Nanobody recognition of a MoaD/ThiS family protein

The target is a MoaD/ThiS family protein from Candidatus Lokiarchaeota archaeon.

Target sequence: MVEVKVKLLNLYRIKIGKKYLIYEGETVRDIVRQFIADYKDIIKPEFIEDGLFIDKNLIFVNGRDIDYLDKFDTKLKDGDEIMMSWPLNIGLA

Starting nanobody, numbered sequentially along the chain: QVQLQESGGGLVQAGGSLRLSCAASGSISSLFELTWYRQAPGKQREWVATMYSDGDLDYASSVEGRFTLSRDNAKNTVYLQMNSLKPEDTAVYYCNLVYGDVGYWGQGTQVTVSS

This is the structural model for those sequences.
Amino acid sequence: MVEVKVKLLNLYRIKIGKKYLIYEGETVRDIVRQFIADYKDIIKPEFIEDGLFIDKNLIFVNGRDIDYLDKFDTKLKDGDEIMMSWPLNIGLA
Amino acid sequence: QVQLQESGGGLVQAGGSLRLSCAASGSISSLFELTWYRQAPGKQREWVATMYSDGDLDYASSVEGRFTLSRDNAKNTVYLQMNSLKPEDTAVYYCNLVYGDVGYWGQGTQVTVSS
């Protein structure tokens, strides 16, 4: 278990009213599951399946897109930062 | 509808400066968030900096102290001032603007930093 900061972008930052959240976990998957559980009333249901995002949006670990890592299986280290962006309707997600 | 136009890229020697612009047009208020990303060929897409709708600024550690976000509300334009440029800053820079539930992307502007 490692502690990570989750920086919130765009509508997540506005709707949640916080700059970042603190979670503990081993992988990006662990963090995403906690985030979705905490904020399911904010996240559109069509973005979620089985407690994870069904489309990978802009999720970064230390500034690096998880598409270029191990996606949701990306392992975390103490002091890692995750960025969460609201799922976008244009072609980069 | 919102349209974005990026500009200001080019070729510069290491240690030099460039200012990128992302100009937004259309029906938009100041309640948007704008993020700069960059991607070099064959490399990972990288987050660079974000101007949040509440006025906060945040920078990737690799650029903090060298890059500065600013905006001109009269022109609906966000600037990325890039100082002390390094060859590793070479990439296509993209602006992403989020307004309402919709994200908008620019076409990208090439920045090339020679050693």

All structures and binding effects described here are predicted by computation rather than measured at the bench.

1. Y52D/D56Q changes the binder's CDR2, where Tyr52 rests against target Leu9 and Arg13, and Asp56 forms salt bridges with target Arg13 and Lys19. The variant ranks lower than the starting design, which remains the baseline. It has no reliable pose, but losing both an aromatic surface and an established charge pairing is a plausible cause.

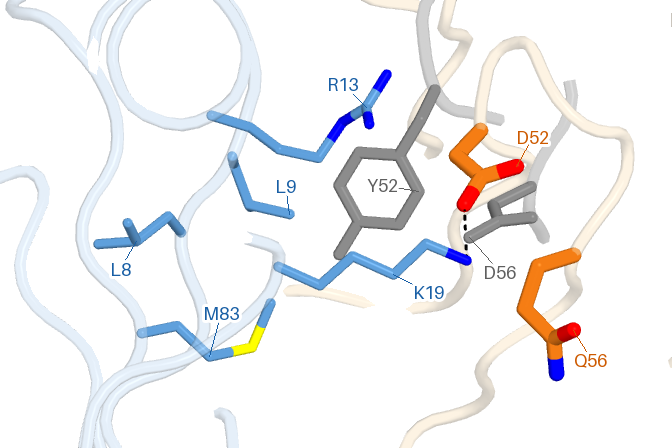
Y52D/D56Q near target Leu9, Arg13 and Lys19, with old side chains in gray, new ones in orange and target residues in blue. These views use one predicted model apiece and draw its polar contacts as dashes; the text follows the consensus of the predictions, so the two can differ.

2. Y52F removes only the hydroxyl from the ring lying on target Leu9 and Arg13. Predicted binding is essentially unchanged, and the baseline keeps Tyr52. Phenylalanine makes the same contacts, suggesting that the ring does most of the work in this pose.

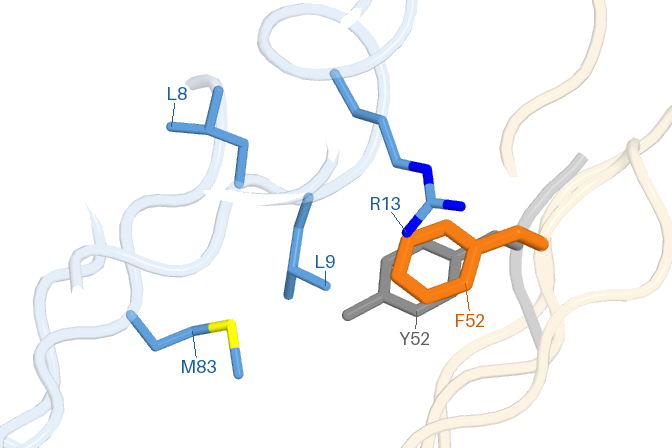
Y52F beside target Leu8, Leu9 and Arg13.

3. D58S replaces a CDR2 aspartate that forms a salt bridge with target Lys7. The mutation is predicted to diminish binding and is dropped. Its contacts are uncertain, though a small, neutral serine may offer too little in exchange for the ion pair.

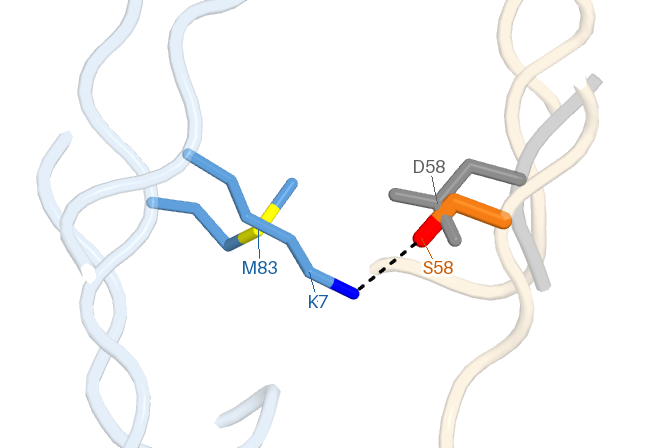
D58S with target Lys7 and Met83.

4. Y52R/D54M exchanges the ring on target Leu9 and Arg13 for arginine, and an aspartate paired with Arg13 for methionine. This design scores below the baseline. No dependable structure emerges, but making CDR2 more positive beside a target arginine probably invites repulsion.

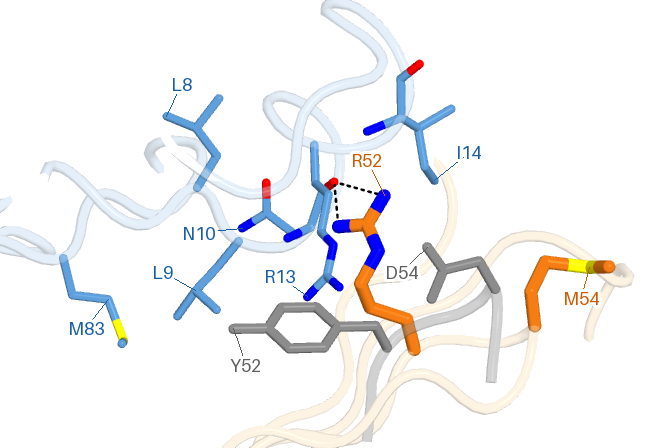
Y52R/D54M near target Leu9, Arg13 and Ile14.

5. S53A/D58N alters a serine that grazes target Ile14 and the aspartate paired with target Lys7. The variant is predicted to bind worse and is set aside. It cannot be placed with confidence, and although neutralizing the partner of Lys7 may be responsible, the change at binder position 53 could also contribute.

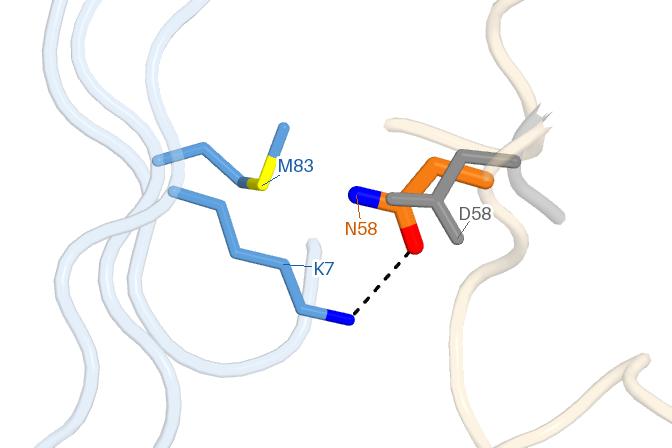
D58N with target Lys7 and Met83.

6. Y104H changes a CDR3 tyrosine that has no persistent contact with the target. It ranks about level with the baseline and is not adopted. Histidine also stays unengaged, which probably explains the indifference.

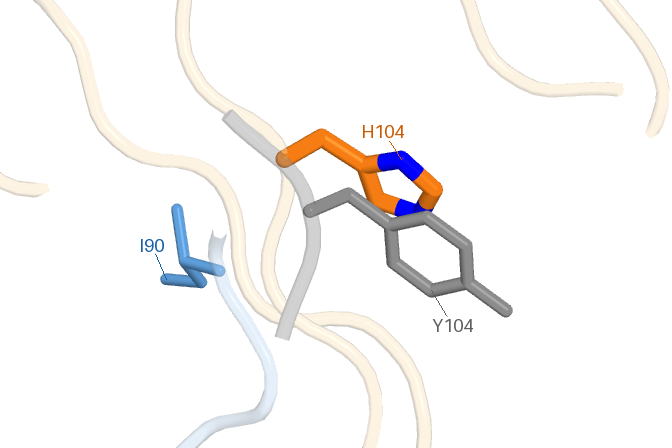
Y104H near target Ile90.

7. F32Y/D58T/D101S spans all three binder loops. Phe32 makes no lasting contact, Asp58 pairs with target Lys7, and Asp101 brushes target Leu11. Together the mutations are predicted to boost binding, and the variant becomes the baseline. Thr58 hydrogen-bonds to Lys7, Tyr32 stays free, and Ser101 skims target Leu11 and Ile14. The pose also shifts: binder Tyr52 now hydrogen-bonds to the backbone of target Leu8 and leans on Lys19, while binder Asp54 and Asp56 give up their salt bridges to Arg13, with Asp54 turning to Lys19. The gain may come from this resettling of CDR2, but no single mutation can be credited.

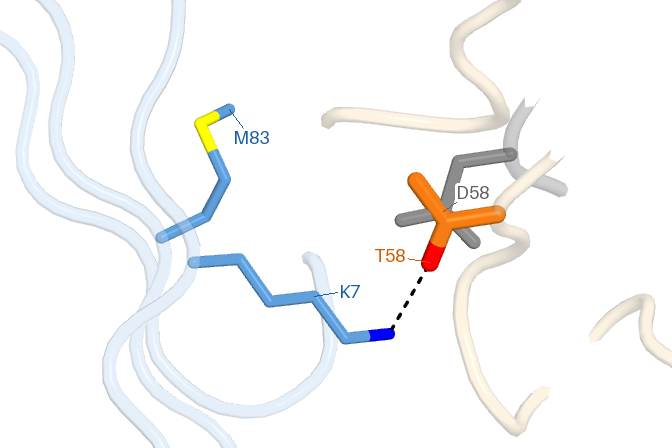
D58T beside target Lys7 and Met83.

8. E33D/Y59K shortens a CDR1 glutamate that touches target Leu9, hydrogen-bonds to the Asn10 backbone and pairs with Arg13, and replaces a tyrosine in marginal contact with target Lys7. The pair ranks higher and is carried forward. Asp33 retains only the salt bridge, and Lys59 remains peripheral. Elsewhere, binder Trp47 takes over from Tyr52 on target Leu9, binder Asn96 hydrogen-bonds to Asn10, and binder Val98 meets Ile14. A shorter acid may let neighboring residues settle closer, although its effect is not isolated.

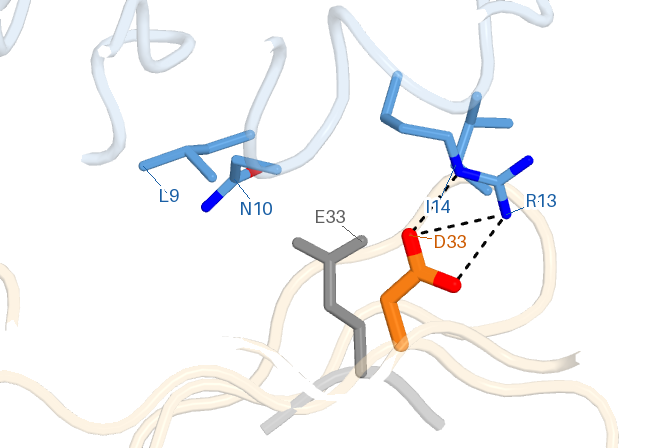
E33D among target Leu9, Asn10, Arg13 and Ile14.

9. D33N/V98F/S101G/V102I neutralizes the partner of target Arg13 and reshapes CDR3. There Val98 sits against target Asn10 and Ile14, while Ser101 and Val102 lightly touch target Leu11. The combination scores far below the baseline and is discarded. With no trustworthy pose, a lost salt bridge and crowding by the phenylalanine are only candidate explanations.

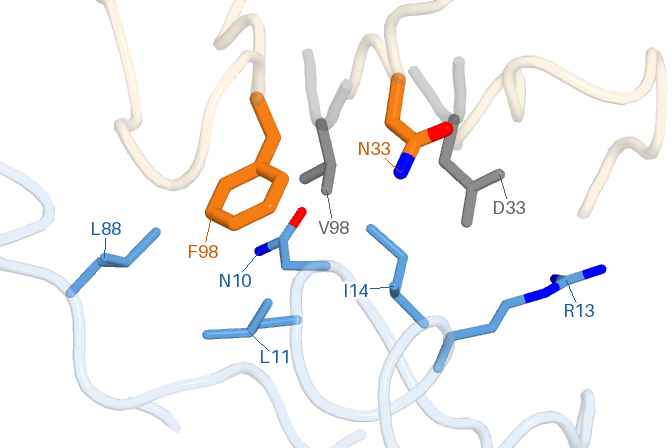
D33N/V98F near target Asn10, Arg13, Ile14 and Leu88.

10. T50M/Y52Q/G103T changes a threonine lying on target Leu9, the tyrosine against target Arg13 and Lys19, and a glycine without a steady partner. The set is predicted to destabilize the complex greatly, so the baseline stands. The new contacts are unresolved. Loss of the aromatic ring could be to blame, as could added bulk at either of the other sites.

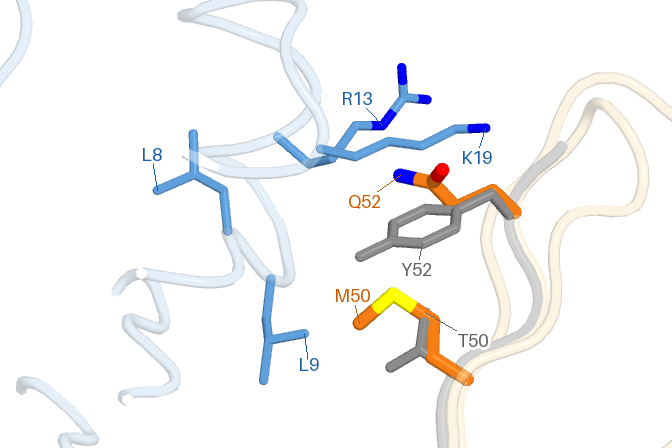
T50M/Y52Q laid onto the baseline pose, with target Leu9, Arg13 and Lys19.

11. S101F puts a large aromatic group in place of a serine that just reaches target Leu11 and Ile14. It ranks much lower, and serine stays. Phe101 does settle against Leu11, but binder Asn96 loses its hydrogen bond to target Asn10. The ring may gain its hydrophobic contact at the cost of disturbing the surrounding loop.

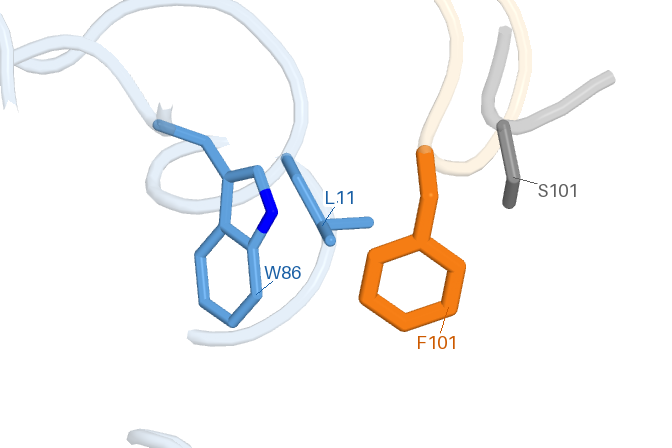
S101F with target Leu11 and Trp86, the baseline laid onto the variant's pose.

12. T58D restores the original aspartate where threonine now touches and hydrogen-bonds to target Lys7. The reversion is predicted to bind far worse and is not kept. No reliable pose is available to explain this. Since aspartate outranks serine in the starting design, the preference here probably depends on context, with the rearranged interface better suited to threonine's branched, neutral side chain.

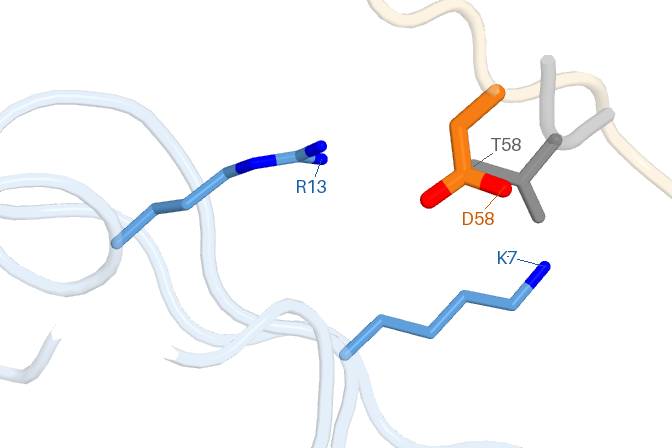
T58D near target Lys7 and Arg13.

13. V102P introduces proline at a CDR3 position that only grazes target Leu11 and Ala93. The mutation is predicted to boost binding greatly and enters the baseline. Pro102 nestles against target Leu11 and Trp86, and its backbone hydrogen-bonds to Asn10. Binder Val98 trades Ile14 for Leu11, binder Ser53 hydrogen-bonds to target Arg13, and binder Arg45 gains a main-chain hydrogen bond with target Asp65. Proline restricts backbone rotation, so it may hold the loop in a complementary shape while supplying a compact nonpolar surface.

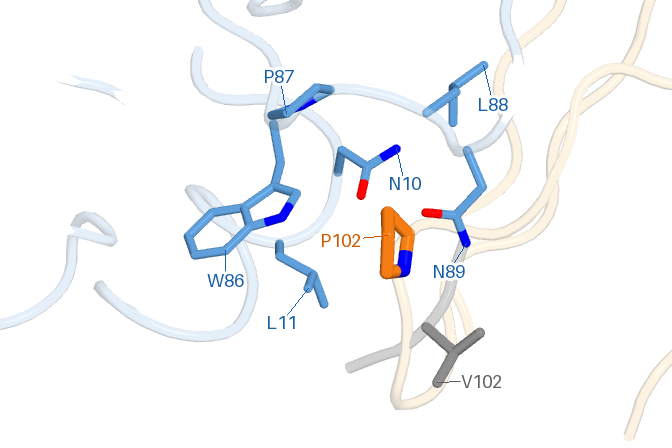
V102P with target Asn10, Leu11 and Trp86, the earlier binder laid onto the variant's pose.

14. T58D/G100D/S101D places acids at the threonine bonded to target Lys7 and at two CDR3 residues on the fringe of target Leu11. The design scores well below the baseline and is dropped. Its geometry is uncertain. The large penalty for T58D alone in trial 12 suggests that it could account for the loss without the other acids.

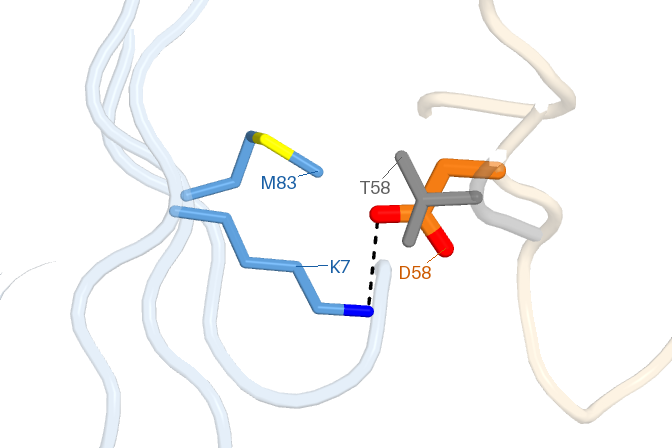
T58D beside target Lys7 and Met83.

15. D56Y/Y99R/G100D/Y104H alters CDR2 and CDR3. In the binder, Asp56 pairs with target Lys19, Tyr99 has no steady partner, Gly100 brushes target Leu11, and Tyr104 now lies against target Asn89 and Ile90. The variant is predicted to bind better and becomes the baseline. Tyr56 rests on Lys19, His104 keeps the Asn89 contact, and Arg99 and Asp100 touch the target only lightly. Binder Tyr52 regains its hydrogen bond to the Leu8 backbone, while binder Asn96 loses its bond to Asn10. An aromatic ring along the lysine's aliphatic chain may substitute well for a salt bridge, but the four contributions cannot be separated.

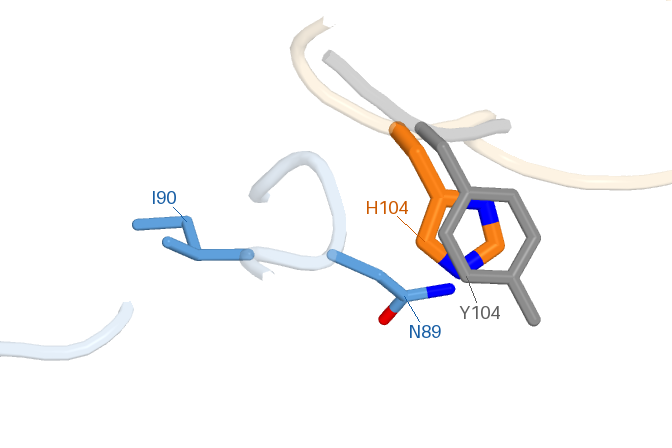
Y104H with target Asn89 and Ile90.

16. R99K swaps one positive side chain for another at the edge of target Leu11 and Ile14. The ranking hardly moves, so Arg99 remains. Lysine is equally peripheral, which likely explains the tie. New contacts from binder Gln3 to target Ala93 and binder His104 to target Leu92 bring no evident benefit.

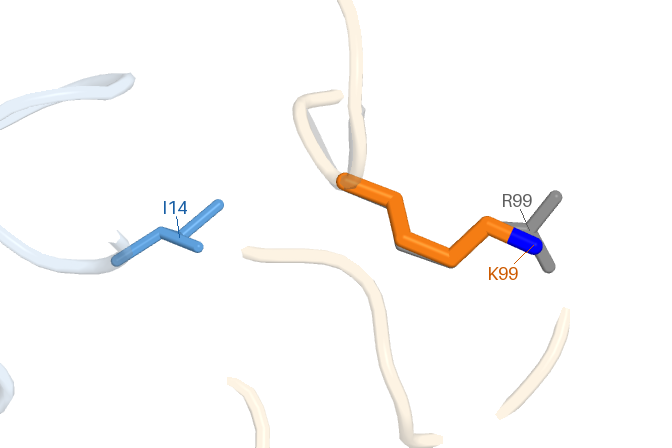
R99K near target Ile14.

17. S53Y/T58E/G103L/H104T replaces the serine and threonine that hydrogen-bond to target Arg13 and Lys7, a glycine now bonded backbone to backbone with target Asn89, and the histidine touching that same asparagine. These mutations are predicted to diminish binding sharply, and none is kept. No convincing pose is found, but larger side chains at binder positions 53, 58 and 103 may obstruct close polar contacts.

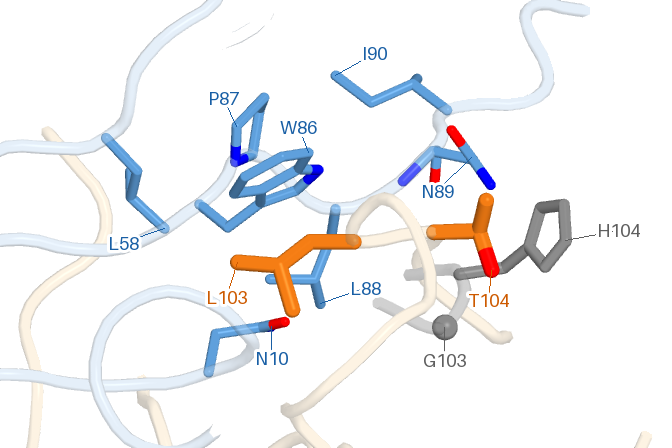
G103L/H104T laid onto the baseline pose, near target Asn10, Leu88, Asn89 and Ile90.

18. Y56R/G103S changes the tyrosine on target Lys19 and the glycine paired with the target's Asn89 backbone. The variant ranks far lower, leaving the baseline intact. Its contacts cannot be assigned. Arginine may repel Lys19, and even serine may be too much where the binder's main chain approaches the target closely.

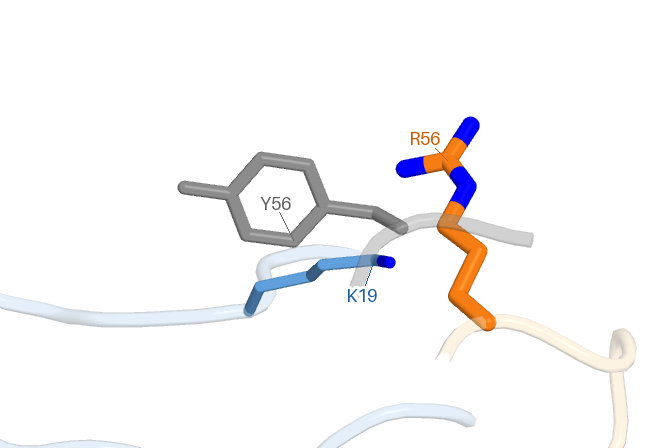
Y56R beside target Lys19.

19. G103E/H104Y replaces the glycine and histidine that both engage target Asn89. The pair is predicted to destabilize the complex severely and is not adopted. Glu103 hydrogen-bonds to target Asn10 in place of the backbone link to Asn89, and Tyr104 finds no lasting contact. Binder Arg45 reaches target Leu58, but binder Pro102 and Ser53 lose their hydrogen bonds, and binder Asn96 leaves target Leu88. Because earlier baselines accommodate Tyr104, displacement of the loop by glutamate is the likelier cause.

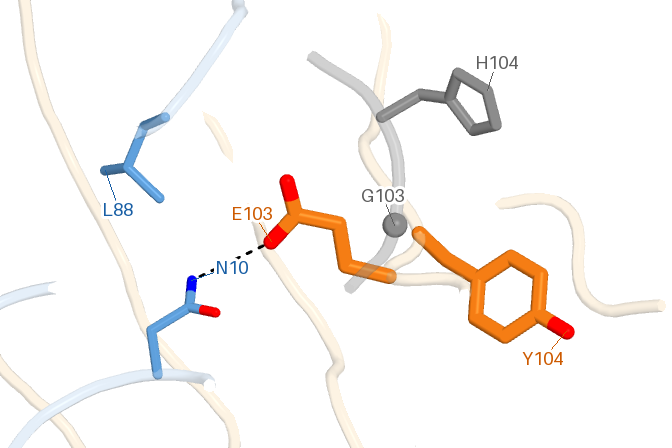
G103E/H104Y with target Asn10 and Leu88, the baseline laid onto the variant's pose.

The best design is that of trial 15, which carries F32Y/E33D/D56Y/D58T/Y59K/Y99R/G100D/D101S/V102P/Y104H. It ranks far higher than the starting nanobody, and its interface is predicted with confidence.

Final sequence: QVQLQESGGGLVQAGGSLRLSCAASGSISSLYDLTWYRQAPGKQREWVATMYSDGYLTKASSVEGRFTLSRDNAKNTVYLQMNSLKPEDTAVYYCNLVRDSPGHWGQGTQVTVSS

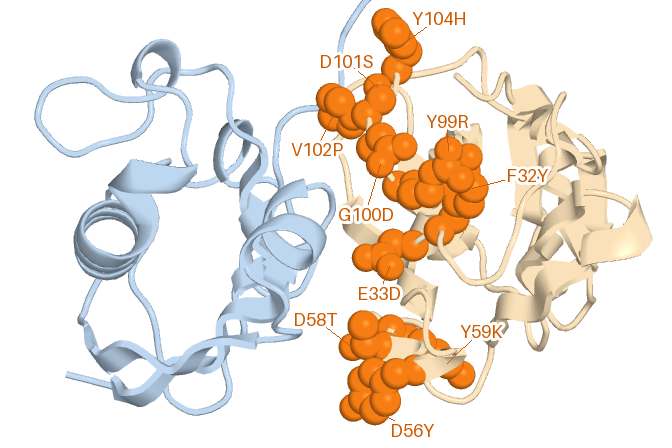
The final complex, with the target in pale blue, the binder in pale orange and side chains that differ from the start as orange spheres.

The predictions favor a CDR3 that fits closely against target Asn10, Leu11 and the loop from Trp86 to Asn89. Proline at binder position 102 gives the clearest single gain, accompanied by a compact Val98, a small Ser101 and a Gly103 whose backbone pairs with the target's. Binder positions 99 and 104 appear to tolerate conservative changes.

Facing the target's basic Lys7, Arg13 and Lys19, the favored binder mixes charge with shape: short acids at 33 and 54, aromatic rings at 52 and 56, serine at 53 and threonine at 58. Its framework residues Tyr37, Trp47 and Trp105 cover a hydrophobic surface that includes target Leu58, Phe60, Met83 and Leu88, and its Arg45 pairs with target Asp65, although no trial tests these positions.

In the rearranged interface, the predictions disfavor phenylalanine at binder position 101 and a return to aspartate at 58. Evidence from combined mutations also argues against any side chain at 103, loss of the ring at 52, and arginine at 52 or 56, opposite the target's own positive charges.